The starting design was a nanobody set against a largely helical face of a DUF2624 domain-containing protein from Lentibacillus.

Target sequence: MNDILKTIMMGKLKSLSEKELMGYARQYGFNLTQQEAQDMIAYIKQNQVDPFSEQGRTILFNDLASITDRQTAQKAERLFREIIKTYGIDHMF

Starting nanobody: QVQLQESGGGLVQAGGSLRLSCAASGSVSSISIMGWYRQAPGKQREFVAISSPYGLVYAGSVKGRFTISRDNAKNTVYLQMNSLEPEDTAVYYCNVKQGGEYYWGQGTQVTVSA

Here is the predicted structure of the unmutated complex.
């Protein structure tokens, strides 16, 4: 059951557009440059990411900090934590 | 200010290898993020390989074929490109990020023929 939900969530993550990502960031209180959004989307689509494990999240947000900067990655991690808490799915992470 | 000078581009047959170098001058921090990006005709510029205090990051399309390395004493970053494919044809740009600023080189052309 959790595997089906994880598969759906990964599908949505892998299909995320640059425009959608910039919109979500703005909605949640930070701006991404076009270059940063392009780089984050390319990273997500071309690499295996595992947001469901602690190690996978550490790798993901460290890689995003390398791609953008430390402050941007910290904001993105905060957004992720707020989303999973808001939807009541933080038990899966 | 950081100034970047790339070298090592050229024409190579598929399956071949090239090594790009980027010498950075000026005030370059040892904790800066240095890397390589590329832009093919009609496409957006995309990251290729990045060296940061947090580790190394590669684009999925180049993993296992490209290797980034960095010599902090010389403020130089290298990109070893092996098993080149025609799809790797692009202008390759050196990039340095520090102090909230992005610095770009002029780019070096890499052309991979079938």
């Amino acid at each position: 059951m959790n595997d089906i939900l994880k598969t759906i969530m990964m599908g949505k993550l892998k299909s995320l557009s640059e425009k959608e990502l910039m919109g979500y960031a703005r909605q949640y209180g930070f701006n991404l440059t076009q270059q940063e959004a392009q780089d984050m989307i390319a990273y997500i689509k071309q690499n295996q990411v595992d947001p469901f494990s602690e190690q996978g999240r550490t790798i993901l947000f460290n890689d995003l900090a390398s791609i953008t900067d430390r402050q941007t990655a910290q904001k993105a991690e905060r957004l992720f934590r707020e989303i999973i808490k808001t939807y009541g799915i933080d038990h899966m992470f | 200010q950081v100034q970047l000078q790339e070298s090592g581009g050229g024409l190579v047959q598929a399956g071949g290898s090239l090594r790009l170098s980027c010498a950075a001058s000026g005030s370059v921090s040892s904790i800066s993020i240095m890397g390589w990006y590329r832009q093919a005709p009609g496409k957006q510029r995309e990251f290729v390989a990045i060296s940061s205090p947090y580790g190394l990051v590669y684009a999925g399309s180049v993993k296992g074929r490209f290797t980034i390395s960095r010599d902090n004493a010389k403020n130089t970053v290298y990109l070893q490109m092996n098993s080149l494919e025609p799809e790797d044809t692009a202008v390759y740009y050196c990039n340095v990020k520090q102090g909230g600023e992005y610095y770009w080189g002029q780019g070096t052309q890499v052309t991979v023929s079938a």

Structures and changes in binding alike came from computation, not from experiment. Residues are numbered sequentially along each chain, not by an antibody scheme.

The nanobody used both its framework and its loops. Framework residues Tyr37, Arg45, Gly60 and Lys63 formed hydrogen bonds with target Asp39, Gln35, Gln46 and Asn47, respectively. Ile33 of CDR1 and Ile50 and Ser52 of CDR2 gathered around target Ser66, while Lys97 of CDR3 bonded to the target backbone at Ser66 and Ile67. Each round tested replacements on the best design so far, called the reference.

Round 1 made G55D+V57I in CDR2. Gly55 had grazed target Ser66, and Val57 had rested against target Tyr43, Asp63 and Ile67. The modelled interface improved greatly, and the variant became the reference. Ile57 kept the valine's partners and also reached Ser66, while binder Lys97 gained a salt bridge to target Glu36. Asp55 lay close to the like-charged Asp63, so the larger hydrophobic side chain was the more plausible source of the gain, although neither replacement was tested alone.

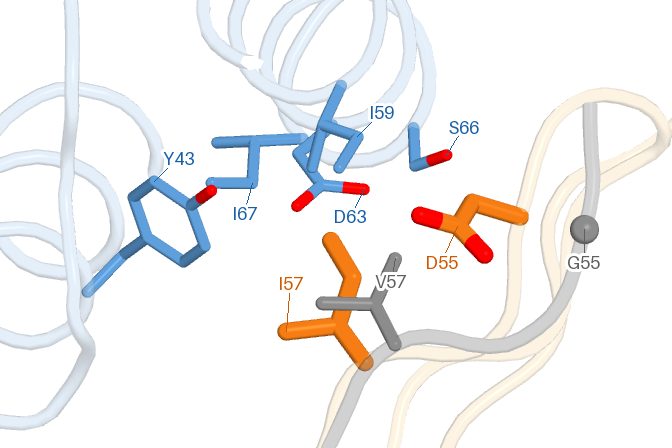
V57I and G55D near target Tyr43, Asp63, Ser66 and Ile67, with old side chains gray, new ones orange and target residues blue. Only one of the repeated predictions is pictured each time, with dashes for its possible hydrogen bonds; only those that persist from model to model count as bonds in the text.

Round 2 tried Y54F+Y102E. Tyr54 in CDR2 had lain against target Asn62, Ala65 and Arg70, and Tyr102 in CDR3 against target Gln35 and Glu36. The variant ranked far lower and could not be placed reliably. Either the lost hydroxyl or a new carboxylate near Glu36 might have been responsible.

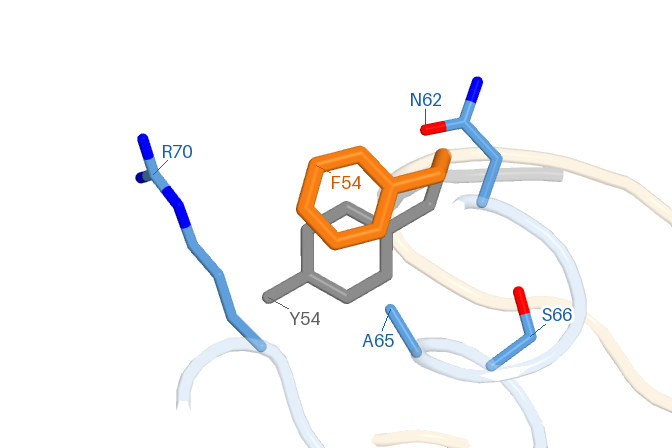
Y54F laid onto the reference pose, with target Asn62, Ala65 and Arg70.

In round 3, I33V+Y54V shortened both Ile33, which touched target Ser66, and Tyr54, which spanned target Asn62, Ala65 and Arg70. The pair was predicted to be very harmful. No dependable pose emerged, perhaps because the valines fell short of the helix.

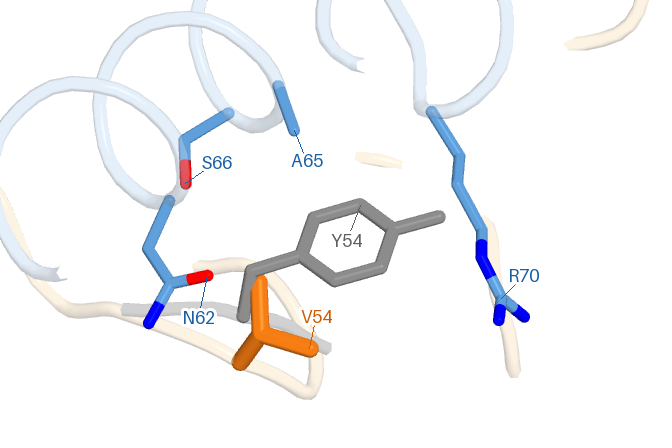
Y54V overlaid on the reference pose beside target Asn62, Ala65 and Arg70.

Round 4, I33L+I50S+S52E, altered the cluster touching target Ser66, to which Ser52 was also hydrogen-bonded. The modelled interface deteriorated sharply, leaving the pose uncertain. Lost hydrophobic surface and a bulky acid near target Asp63 were both possible causes.

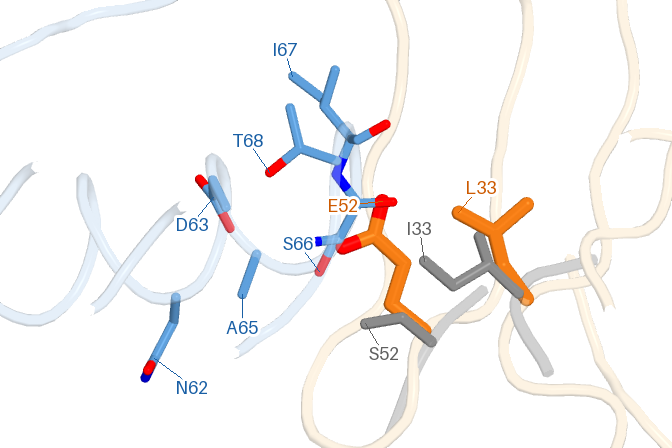
I33L and S52E on the reference pose, near target Asp63, Ser66 and Ile67.

Round 5 tested D55F, replacing the aspartate that pressed against target Asp63. This design ranked far lower and had no trustworthy pose. Removing the like charge was evidently not enough; the site probably lacked room for an aromatic ring.

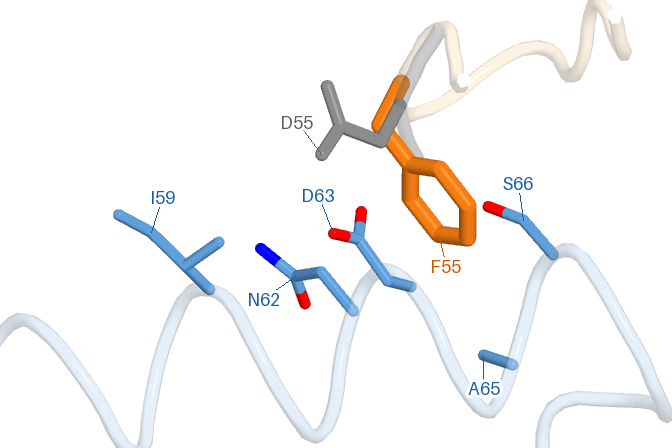
D55F superimposed on the reference pose, with target Asn62, Asp63 and Ser66.

In round 6, D55S replaced the same aspartate beside target Asp63. It was predicted to be helpful and was carried forward. Ser55 touched target Asn62 and formed hydrogen bonds with Asp63 and Ser66. A small hydroxyl can donate a hydrogen bond to a carboxylate that would repel another acid, which likely explained the gain.

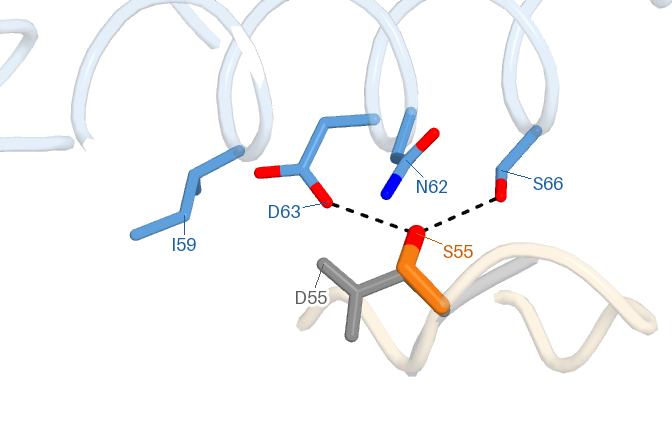
D55S among target Asn62, Asp63 and Ser66.

Round 7 combined I57R+Y58T+Y102N. Ile57 had nestled among target Tyr43, Asp63, Ser66 and Ile67, Tyr58 had brushed target Asn47, and Tyr102 had leaned on target Glu36. The modelled interface deteriorated severely, and no reliable contacts could be assigned. Arginine may have fitted poorly in the partly hydrophobic site, but its effect was not isolated.

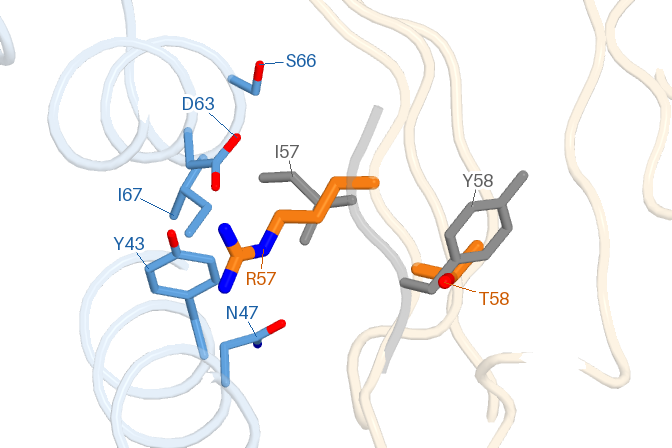
I57R and Y58T on the reference pose, with target Tyr43, Asn47, Asp63 and Ile67.

Round 8 made Y54R alone, exchanging the ring that met target Asn62, Ala65 and Arg70. The replacement was predicted to be very harmful, and the pose became doubtful. Phenylalanine and valine had also appeared here in low-ranking variants, consistent with a preference for tyrosine; arginine may additionally have been repelled by Arg70.

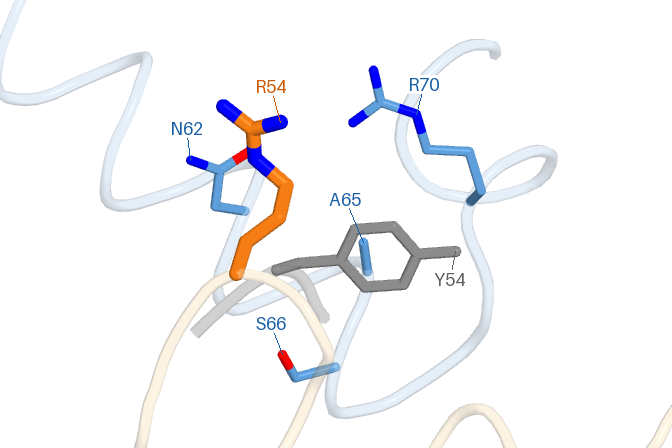
Y54R laid onto the reference pose near target Asn62, Ala65 and Arg70.

Round 9 introduced S55P+I57H+A59I in CDR2. Ser55 had bonded to target Asp63 and Ser66, Ile57 had covered the patch around target Tyr43 and Ile67, and Ala59 had scarcely reached target Gln46. The variant ranked far lower, with no credible placement. Proline lacks a hydroxyl and constrains the loop, while histidine is more polar than isoleucine; either could have mattered.

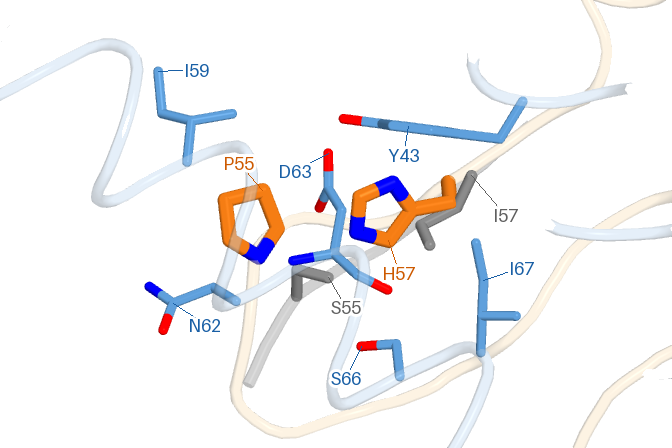
I57H and S55P on the reference pose, beside target Tyr43, Asp63, Ser66 and Ile67.

Round 10 tested S52T+S55D+K97Q. Both serines had bonded to target Ser66, and Ser55 also to Asp63, while Lys97 had engaged target Glu36 and the backbone of Thr68. Together the replacements were predicted to be very harmful. The pose was unresolved, but adding an acid and removing a base plausibly worked against this acidic surface.

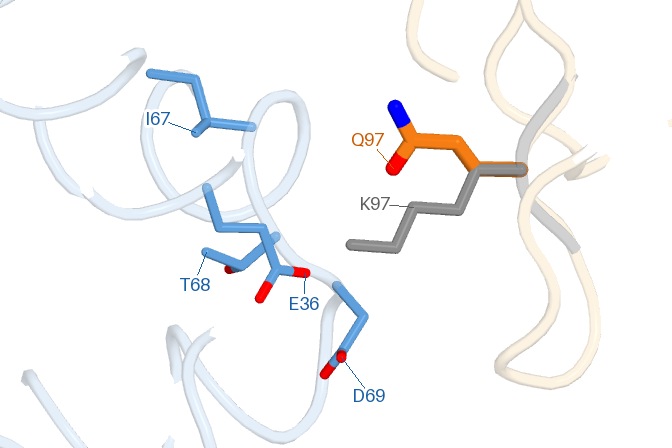
K97Q overlaid on the reference pose, with target Glu36, Thr68 and Asp69.

In round 11, I50Y enlarged a CDR2 residue that touched target Ser66. The modelled interface deteriorated greatly. Tyr50 met target Asp39 and bonded to its backbone, but the pose shifted, and binder Tyr37 lost its packing against target Gln35 and Asp39. The ring seemed to gain its own contacts by displacing those of the framework.

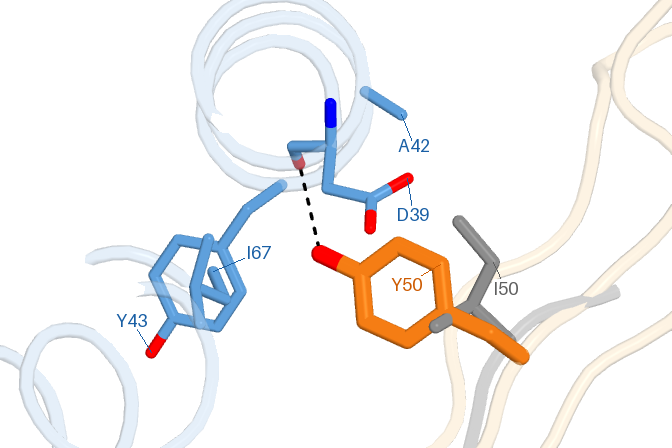
I50Y near target Asp39, Ala42 and Tyr43, with the old binder laid onto the new pose.

Round 12, Y58Q+Y102N, put amides in place of the tyrosines that skimmed target Asn47 and rested on target Glu36, respectively. The design ranked far lower and lacked a convincing pose. As in round 7, both rings were gone, so at least one probably mattered even with binder Ile57 intact.

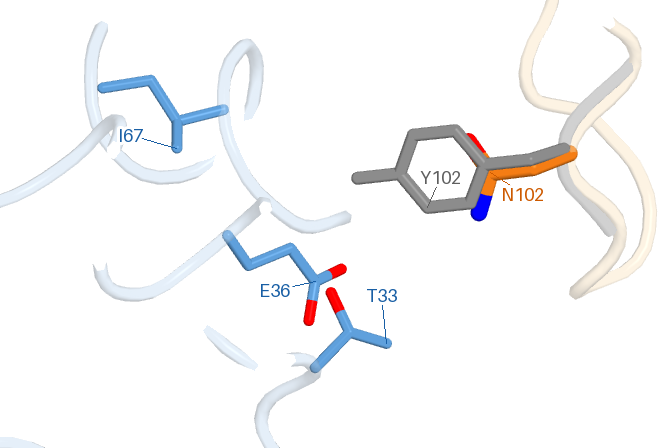
Y102N on the reference pose, near target Thr33, Glu36 and Ile67.

Round 13 combined I33N+S52G+Y102R. Ile33 had touched target Ser66, Ser52 had bonded to it, and Tyr102 had lain against target Glu36. The modelled interface improved, and all three replacements entered the reference. Asn33 formed hydrogen bonds with the target backbone at Ala65, Ser66 and Thr68. Arg102 made a salt bridge with Glu36 and bonded to the target backbone at Ile67 and Thr68, while Gly52 gave up the serine's bond. Carbonyls at the end of a helix lack their usual partners, so the new donors probably suited this site, though the round did not separate their contributions.

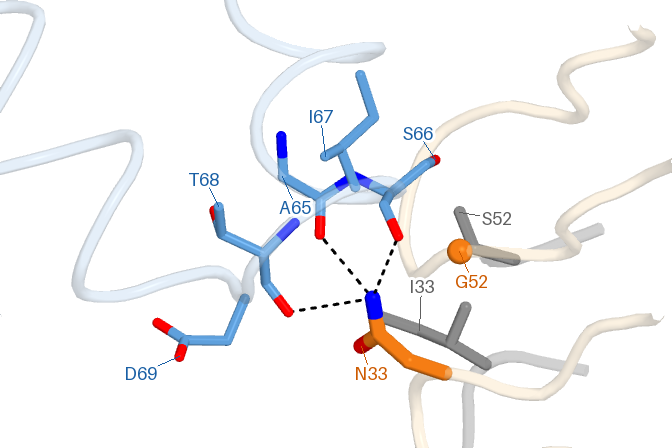
I33N and S52G beside target Ala65, Ser66, Ile67 and Thr68.

Round 14 made P53L, at a CDR2 proline in contact with target Ala65. The variant ranked lower. Leu53 only grazed target Ser66 and Arg70, and binder Ser55 lost its bond to the backbone of target Asn62. Proline's rigidity may have held the loop in a shape that served its neighbours.

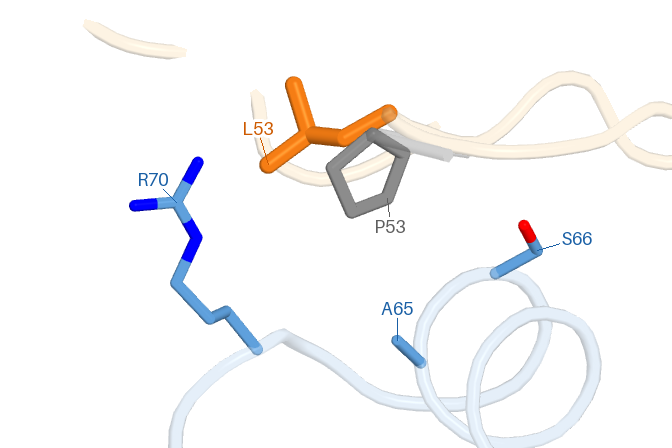
P53L with target Ala65, Ser66 and Arg70.

In round 15, S55D replaced the serine that bonded to target Asn62, Asp63 and Ser66. This was predicted to be very harmful. Those hydrogen bonds vanished, and Asp55 again faced the negative charge of Asp63. The result agreed with round 6 and suggested that round 1 had gained despite its aspartate.

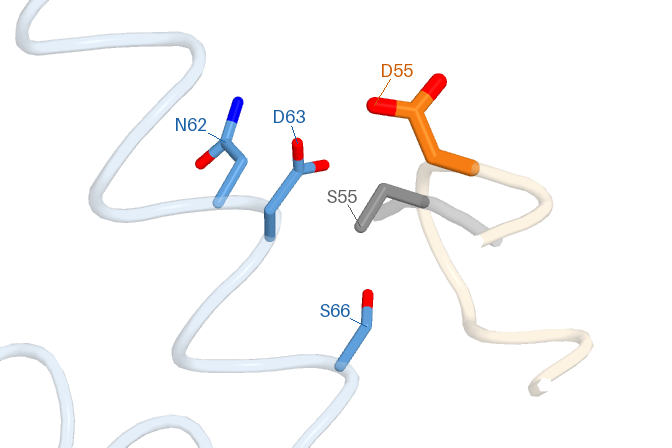
S55D next to target Asn62, Asp63 and Ser66.

Round 16 tested R102S, at the arginine linking target Glu36 with the backbone of Ile67 and Thr68. The modelled interface deteriorated sharply, and the nanobody could not be positioned with confidence. Serine presumably had neither the reach nor the charge to make these contacts.

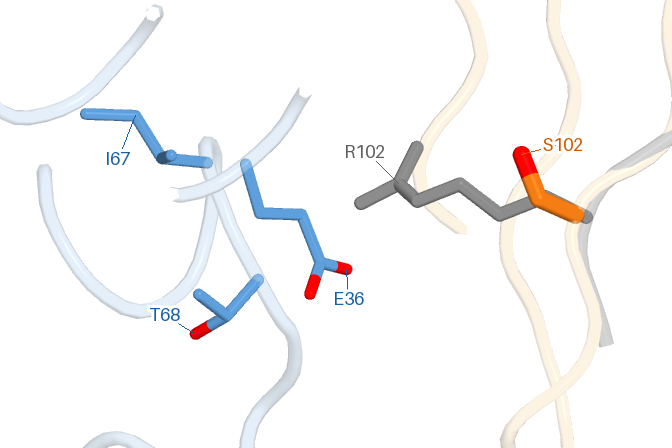
R102S superimposed on the reference pose, with target Glu36, Ile67 and Thr68.

Round 17, N33F, exchanged the amide bonded to the target backbone at Ala65, Ser66 and Thr68. The design ranked far lower. Phe33 settled against target Ser66 and Ile67 but made none of those bonds. Nonpolar contact was apparently a poor substitute for capping the helix.

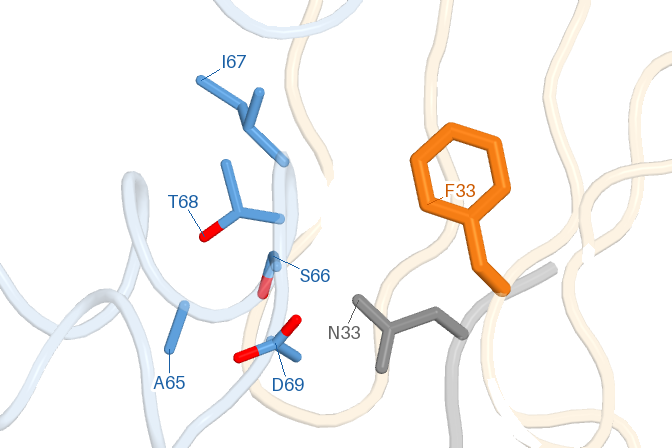
N33F near target Ala65, Ser66, Ile67 and Thr68.

Round 18 made L56V, at a CDR2 leucine in marginal contact with target Asp63. It was predicted to be harmless but no better, so the reference stayed. Val56 merely brushed target Ser66, and the position probably contributed little with either side chain.

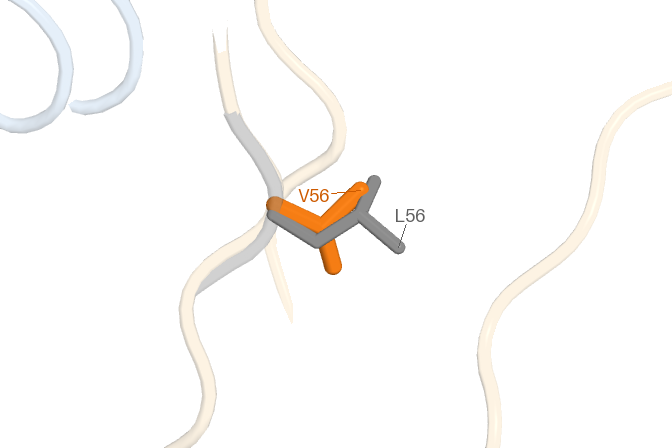
L56V, with no target residue close enough to be drawn.

The best design was that of round 13, which ranked far higher than the start and had a confidently predicted interface. It carried I33N+S52G+G55S+V57I+Y102R.

Final nanobody: QVQLQESGGGLVQAGGSLRLSCAASGSVSSISNMGWYRQAPGKQREFVAISGPYSLIYAGSVKGRFTISRDNAKNTVYLQMNSLEPEDTAVYYCNVKQGGERYWGQGTQVTVSA

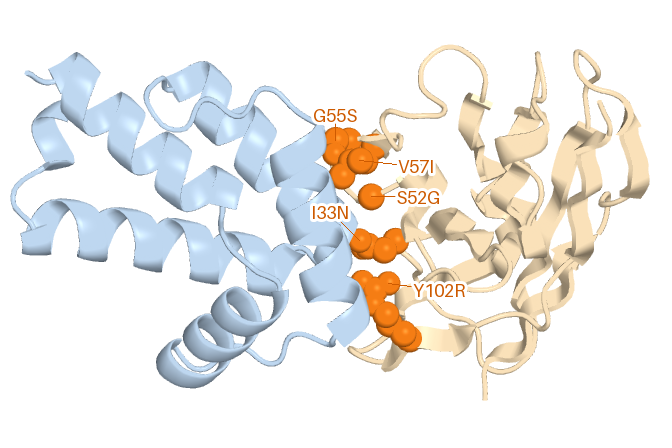
The whole final complex, with the target pale blue, the binder pale orange and side chains that differ from the start as orange spheres.

The predictions favored a binder that offered hydrogen-bond donors to the target helix from Asn62 to Thr68, and positive charge to the acids nearby. On the binder, this meant asparagine at 33 for the exposed backbone, a small hydroxyl at 55 for target Asp63 and Ser66, and a long, basic arginine at 102 for target Glu36 and the helix end. Single replacements supported each of these choices, as well as Pro53, Tyr54 and Ile50. Hydrophobic Ile57, against target Tyr43 and Ile67, and Lys97, paired with target Glu36 and Asp69, also belonged to the favored pattern, though they were changed only in combinations. Binder framework residues Tyr37, Gln44, Arg45 and Phe47 covered the target from Gln35 to Asp39 and were never varied.

The predictions disfavored an acid or a large ring at binder position 55, arginine at 54, an aromatic side chain at 33 or 50, leucine at 53 and a short side chain at 102. Extra bulk was seldom rewarded, and the higher-ranking designs matched the length and polarity of each side chain to the target groups within its reach.